Designing an antibody against a DUF937 protein

The target is a DUF937 domain-containing protein from Hyphomicrobiales.

Target sequence (residues cited without a prefix): MGLLDGIIGGAIGVEIATLINGYIEKRGGLQNVVADFEKGGYGDKVKSWIGTGPNMPITAEQVQQTLGSDRMKELGNKFGIPMDKVAAQLAEYLPKAIDKVTPEGKLPTDKS

Starting antibody Fv (heavy chain H: and light chain L:, each numbered sequentially): VH: DVQLQESGPSLVKPSQTLSLTCSVTGDSVTSSAWSWIRKFPGNRLEYMGFVFLTGRAYYNPSLKSRISITRDTSKNQYYLDLNSVTTEDTATYYCANSANFYWGQGTLVTVSA VL: DIVLTQSPATLSVTPGNSVSLSCRASQSISDSLHWYQQKSHESPRLLIKYASDRMSGIPSRFSGSGSGTDFTLSINSVETEDFGMYFCQQSSSYLQTFGGGTKLEIK

Co-folded model of the target and the binder:
Amino acid sequence: MGLLDGIIGGAIGVEIATLINGYIEKRGGLQNVVADFEKGGYGDKVKSWIGTGPNMPITAEQVQQTLGSDRMKELGNKFGIPMDKVAAQLAEYLPKAIDKVTPEGKLPTDKS
Amino acid sequence: DVQLQESGPSLVKPSQTLSLTCSVTGDSVTSSAWSWIRKFPGNRLEYMGFVFLTGRAYYNPSLKSRISITRDTSKNQYYLDLNSVTTEDTATYYCANSANFYWGQGTLVTVSA
Amino acid sequence: DIVLTQSPATLSVTPGNSVSLSCRASQSISDSLHWYQQKSHESPRLLIKYASDRMSGIPSRFSGSGSGTDFTLSINSVETEDFGMYFCQQSSSYLQTFGGGTKLEIK
């Protein structure tokens, strides 16, 4: 079971949850994913996703800029998700995933 | 290195089920997506479908009622079953890692009475 | 389905000359277009991934360009080992599709 079980429904939801869980696992944990977005210049957005207030939106283009084309392609190819769906689905669901696993407004203390 | 090898019968009679095995080395069938592709006489390639790393499969809609792609994680293999074959299913069948663009050697399957 | 139209169907060339092969998609696929070579009795061999990214071990005379709907594979100074079939393939959707191929043959 992954972080997004229960957030994404329907026939495509399992593939998207798997993509997001795979990205987090490949990065070595949620802290590193958060750091990617901070380094990309989207620290405000990430802080809003961790915090208890409203989540700031992120676009597919901003996700692609943060992860880079090579990582996006690697994830899509590895998990069988088309490239233009990877960025869009991360933009849609990654804020929700981070929010769900940070209910107290902070990252889990476990480094994994 | 990821390596894929197809195995199975080279001759299948009409109305029977074509069953092929892809043996995978160098990666796990649970950590990637794996596909079946076929090449007809006359050089037309058709993507048949893939098995997602969760074990769920996606099928070409043109084959949806006849195709099954499954896997056995203990053997690190995945499979193609194509039901109710006709002579139009005569083709070279390839297994492939859809994520890494690697292909097996291919196996010619002839459907003939 | 995303239809890929390859042209020409056959391209006759004298070794040493350069050629360009075309692949056109029925809708935008960004750069999710890949080029394969297939010689007689062999599996397809990936030459170029994502429109322009040449695979390791592929000679520099092969190059790819394009984005969106129009893509080109260029072979500069064709060599005798280059003759065979060339296919484009898109990975923009779950249903991957292939072009009909271009046969590169000796003139």

All structures and effects on binding described here are computed, and none has been tested in the laboratory.

Mutant 1 combines H:S32Y and L:S91L. In CDR-H1, H:S32 grazes K78, while L:S91 in CDR-L3 brushes P82 and M83. What do larger side chains do here?

Result: The pair is predicted to stabilize the complex and is kept. H:Y32 lightly touches N77 and K78, and L:L91 only P82. These faint contacts do not explain the gain.

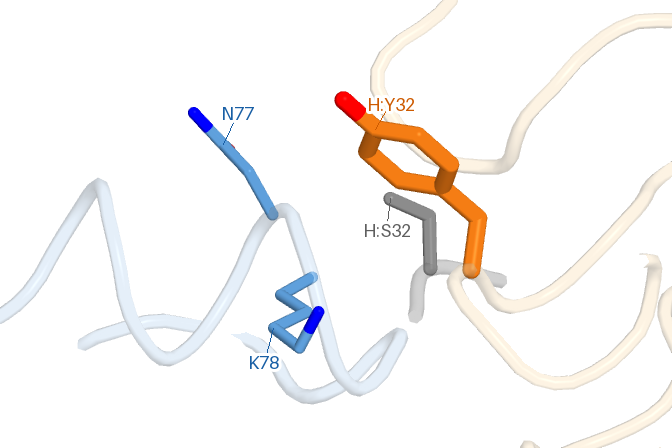
H:S32Y beside N77 and K78, with the old side chain gray, the new one orange and target residues blue. The close-ups each come from a single predicted structure, whose polar contacts are dashed; only those that persist from model to model count as bonds in the text.

Mutant 2 makes H:Y32S and L:S93T. The tyrosine skims N77 and K78, and the CDR-L3 serine skims P82. How does this compare with mutant 1?

Result: It underperforms badly in silico and is dropped. No reliable binding pose emerges, so contacts cannot show which mutation is responsible.

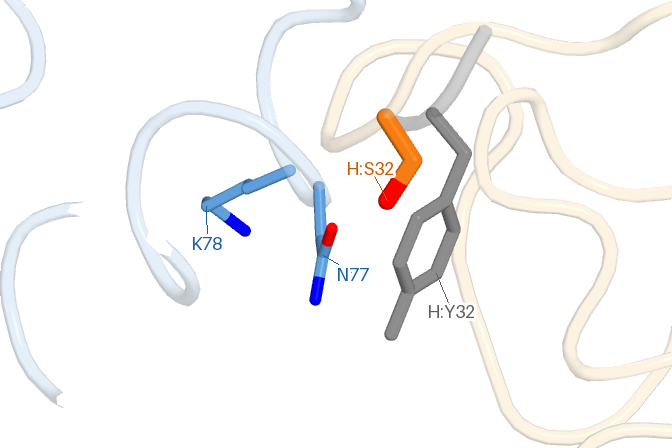
H:Y32S with target residues N77 and K78.

Mutant 3 introduces H:S31E and L:Y94P. H:S31 in CDR-H1 grazes K78, and L:Y94 in CDR-L3 lies against I81, P82 and K85. What follows?

Result: The mutations are predicted to be highly damaging, leaving the binding mode uncertain. A plausible cause is that proline cannot cover the surface the aromatic ring does, though the glutamate may contribute.

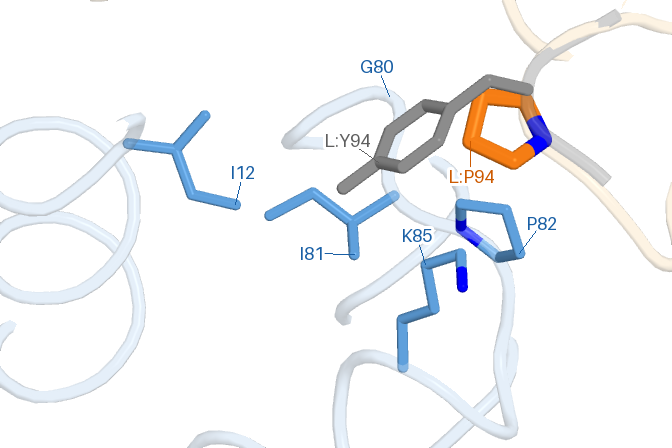
L:Y94P laid onto the earlier design's pose, near I81, P82 and K85.

Mutant 4 pairs H:Y32S with H:S98H. The tyrosine brushes N77 and K78, while H:S98 in CDR-H3 hydrogen-bonds to the N77 backbone. Does the exchange help or hurt?

Result: Expected to be a stronger binder, this becomes the best design so far. H:H98 and H:F52 settle against G80, and H:S32 grazes K78. Glycine leaves its backbone exposed, which probably suits flat rings. Since H:Y32S also appears in mutant 2, its accompanying mutation seems to matter.

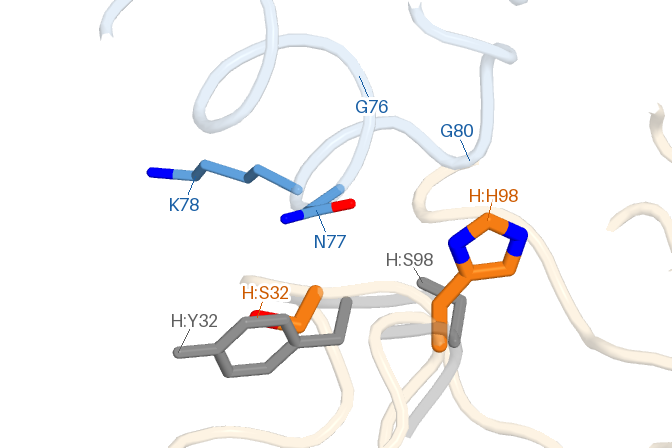
H:S98H and H:Y32S near G76, N77, K78 and G80.

Mutant 5 carries H:A33S, H:R56S and H:F101Y. H:A33 shares a backbone hydrogen bond with K78, and H:F101 in CDR-H3 skims N77. H:R56 in CDR-H2 bonds to the A11 backbone and forms a salt bridge with E15. How do three new hydroxyls fare?

Result: They are predicted to destabilize the complex. H:S56 hydrogen-bonds to E15 and H:Y101 to N77, but H:S33 only brushes K78 through G80. The new bonds probably cannot replace the lost salt bridge and backbone bonds.

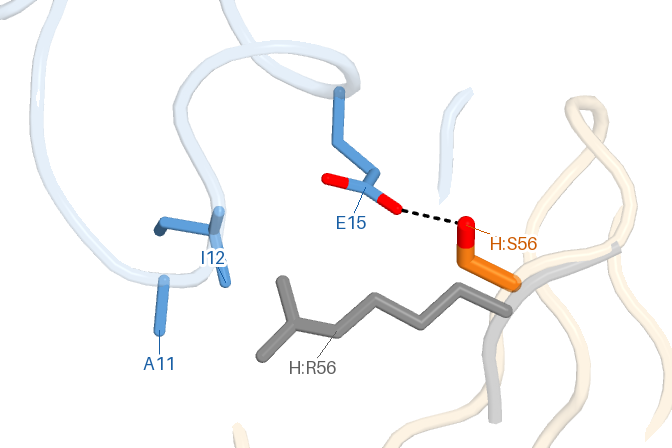
H:R56S with A11, I12 and E15.

Mutant 6 makes H:T54S, L:D31E and L:D53E. H:T54 in CDR-H2 touches and hydrogen-bonds to E15, L:D31 in CDR-L1 forms a salt bridge with K73, and L:D53 in CDR-L2 has no lasting partner. Do such conservative mutations matter?

Result: The set outperforms in silico and is carried forward. H:S54 keeps the E15 bond, and L:S32 gains one to D84. L:E31 lets go of K73, while L:E53 takes up the salt bridge despite nearing the like-charged D70. Glutamate's extra reach may allow this handover.

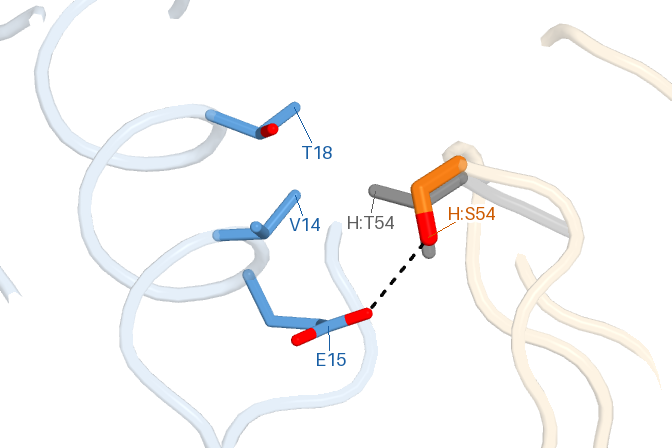
H:T54S beside V14, E15 and T18.

Mutant 7 brings H:L53P, H:S54T and H:A99G. In CDR-H2, H:L53 rests against K78 and F79 and H:S54 bonds to E15. In CDR-H3, H:A99 leans on N77. What does reshaping both loops do?

Result: It is predicted to be advantageous, giving a new best design so far. H:P53 meets F79, H:T54 contacts V14 and E15 while keeping its hydrogen bond, and H:G99 only grazes N77. H:S32 gains a bond to K78. Threonine's methyl and proline's rigidity may improve the fit, but neither is tested alone.

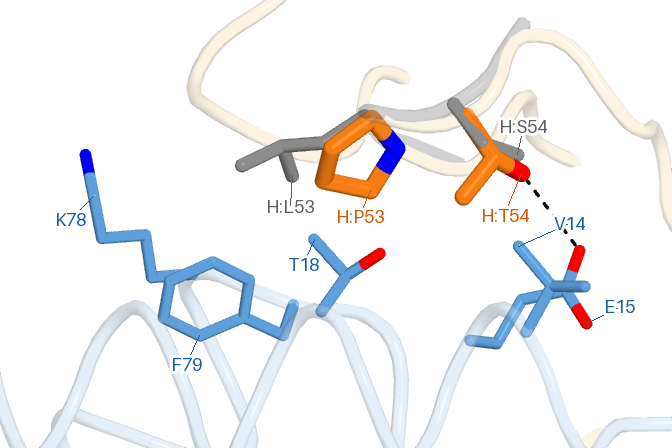
H:S54T and H:L53P among V14, E15, T18, K78 and F79.

Mutant 8 combines H:S31V, H:G99T and L:Y50Q. H:S31 bonds through its backbone to K78, H:G99 skims N77, and L:Y50 in CDR-L2 lies against K73 and M83. How does the complex respond?

Result: A much weaker binder is expected, and no dependable pose is found. Losing the ring or crowding position H:99 could be responsible.

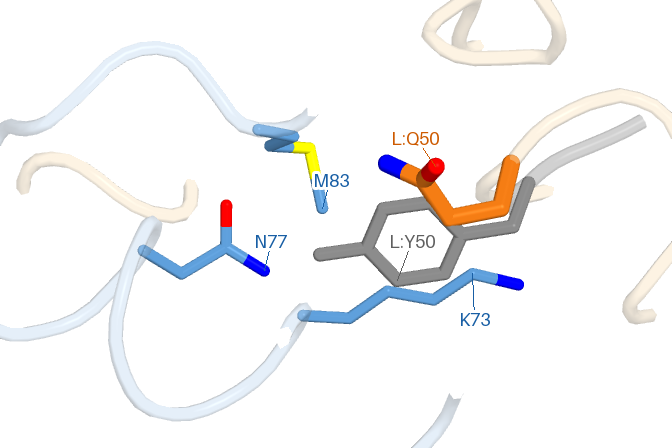
L:Y50Q with K73, N77 and M83.

Mutant 9 introduces H:D27Q, H:S31Q and H:R56Q. H:D27 in CDR-H1 brushes K78, H:S31 bonds to it, and H:R56 holds A11 and E15. Can glutamine stand in for each?

Result: This mutant underperforms in silico. H:Q56 still touches E15 but makes neither the salt bridge nor the A11 bond. H:Q27 has no stable contact, and H:Q31 and H:S32 lack the bonds to K78. As in mutant 5, removing the positive charge opposite E15 is a likely cost.

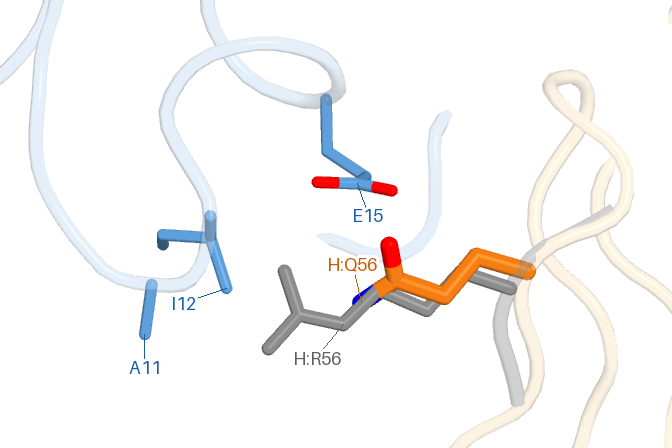
H:R56Q near A11, I12 and E15.

Mutant 10 makes H:S31P, H:G99V and L:L91V. The serine's backbone bonds to K78, the glycine grazes N77, and the leucine brushes P82 and M83. What comes of these nonpolar replacements?

Result: They are predicted to destabilize the complex. H:P31, H:V99 and L:V91 only skim K78, N77 and P82, respectively, and H:S32 loses its K78 bond. Proline may distort the way CDR-H1 receives that lysine.

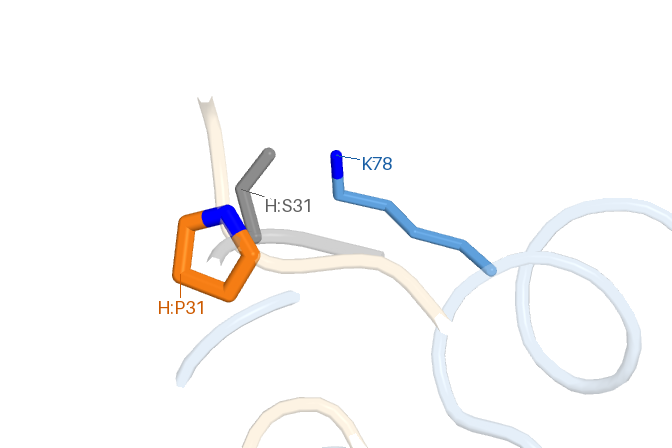
H:S31P beside K78.

Mutant 11 pairs H:A33S with H:T54N. H:A33 in CDR-H1 bonds backbone to backbone with K78, while H:T54 touches V14 and bonds to E15. What does added polarity do?

Result: It is predicted to be severely damaging. H:S33 adds bonds to the K78 and G80 backbones, but H:N54 keeps only V14. Serine and threonine at H:54 both bond to E15, suggesting that a short hydroxyl side chain matters there.

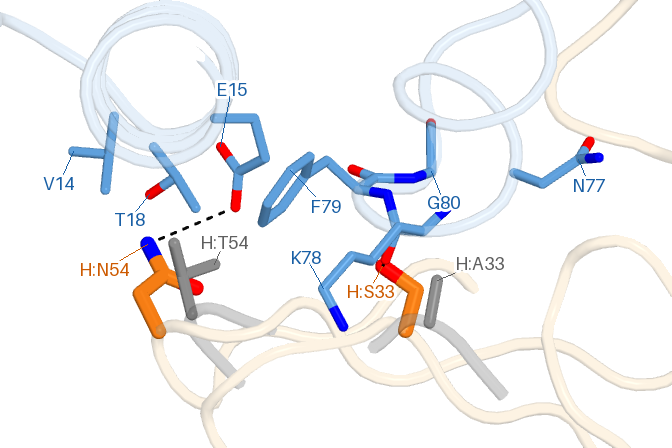
H:A33S and H:T54N with V14, E15, K78 and G80.

Mutant 12 joins H:T54N to L:Y50F. The threonine engages V14 and E15, and the tyrosine covers K73 and M83. How does asparagine fare with this partner?

Result: Again a far weaker binder is expected. L:F50 preserves both contacts and L:L91 gains a backbone bond to M83, but H:N54 misses E15, L:S32 releases D84 and L:Y94 leaves I81. The shared asparagine is the likeliest cause, although it is never tested alone.

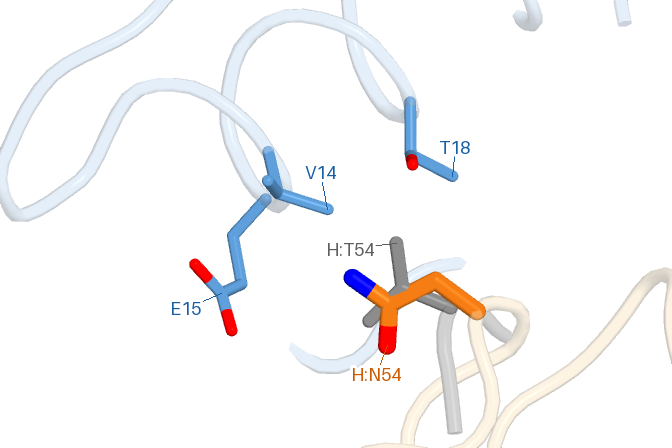
H:T54N near V14, E15 and T18.

Mutant 13 carries H:F101Y and L:M55A. The phenylalanine rests against N77, while L:M55 in CDR-L2 makes no persistent target contact. Does the balance shift?

Result: The pair is predicted to be tolerated, with no clear change, so mutant 7 remains the best design so far. H:Y101 hydrogen-bonds to N77, perhaps an even trade for the earlier packing, and L:A55 stays unengaged.

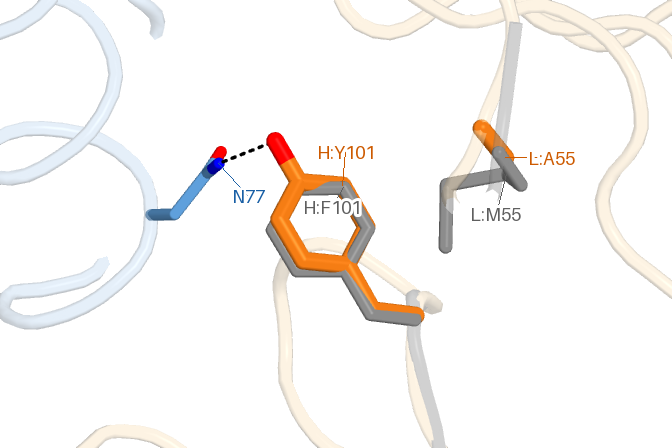
H:F101Y and L:M55A, shown with N77.

Mutant 14 makes H:S31T and H:P53G. H:S31 bonds to K78, and H:P53 sits against F79. What happens when one grows and the other shrinks?

Result: The design underperforms in silico. H:T31 merely brushes K78 and F79, and H:G53 loses regular contact. Both the missing bond and the uncovered F79 probably contribute.

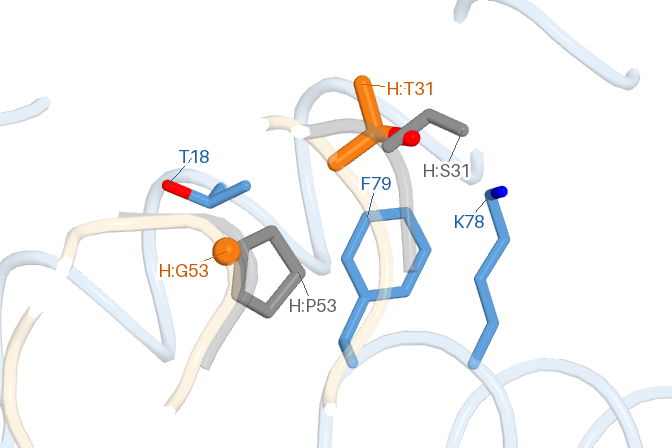
H:S31T and H:P53G near T18, K78 and F79.

Mutant 15 combines H:G99K, H:F101I and L:Y50P. H:G99 grazes N77, H:F101 lies against it, and L:Y50 covers K73 and M83. How does this set perform?

Result: It is predicted to destabilize the complex greatly, and its pose is unresolved. Removing two rings and adding a bulky charge may each spoil the fit.

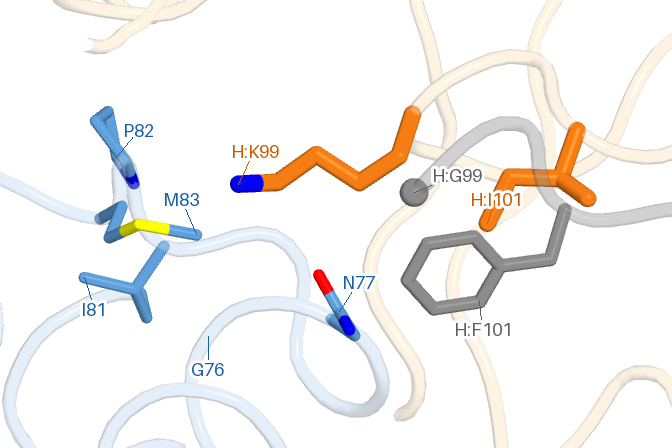
H:G99K and H:F101I with G76, N77, I81, P82 and M83.

The best design overall is mutant 7, which far outperforms the start in silico. It carries H:L53P, H:S98H, H:A99G, L:D31E, L:D53E and L:S91L.

Final sequence: VH: DVQLQESGPSLVKPSQTLSLTCSVTGDSVTSSAWSWIRKFPGNRLEYMGFVFPTGRAYYNPSLKSRISITRDTSKNQYYLDLNSVTTEDTATYYCANHGNFYWGQGTLVTVSA VL: DIVLTQSPATLSVTPGNSVSLSCRASQSISESLHWYQQKSHESPRLLIKYASERMSGIPSRFSGSGSGTDFTLSINSVETEDFGMYFCQQLSSYLQTFGGGTKLEIK

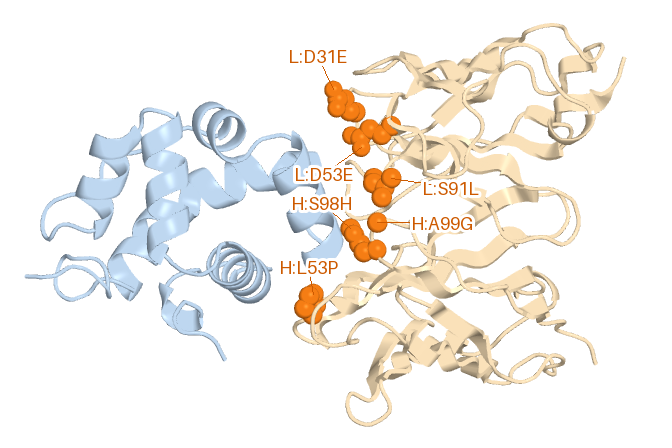
The final complex, with the target pale blue, the binder pale orange and side chains that differ from the start as orange spheres.

The predictions favor a binder that surrounds the target's N77 to G80 stretch. H:S31, H:S32 and H:A33 supply small side chains and hydrogen bonds to K78, H:P53 meets F79, and the rings of H:F50, H:F52 and H:H98 cover G80. Phenylalanine or tyrosine suits H:101 beside N77. Around E15, the models prefer a short hydroxyl side chain at H:54 and arginine at H:56. On the light chain, they favor aromatic rings at L:50 against K73 and M83 and at L:94 against I81, P82 and K85, an acid within reach of K73, and serines at L:32 and L:92 for D84.

The predictions disfavor replacing H:S31 or H:R56, placing serine at H:33, glycine at H:53 or asparagine at H:54, adding bulk at H:99, and removing either light-chain ring. Because every mutant combines mutations, these preferences for single positions remain inferences.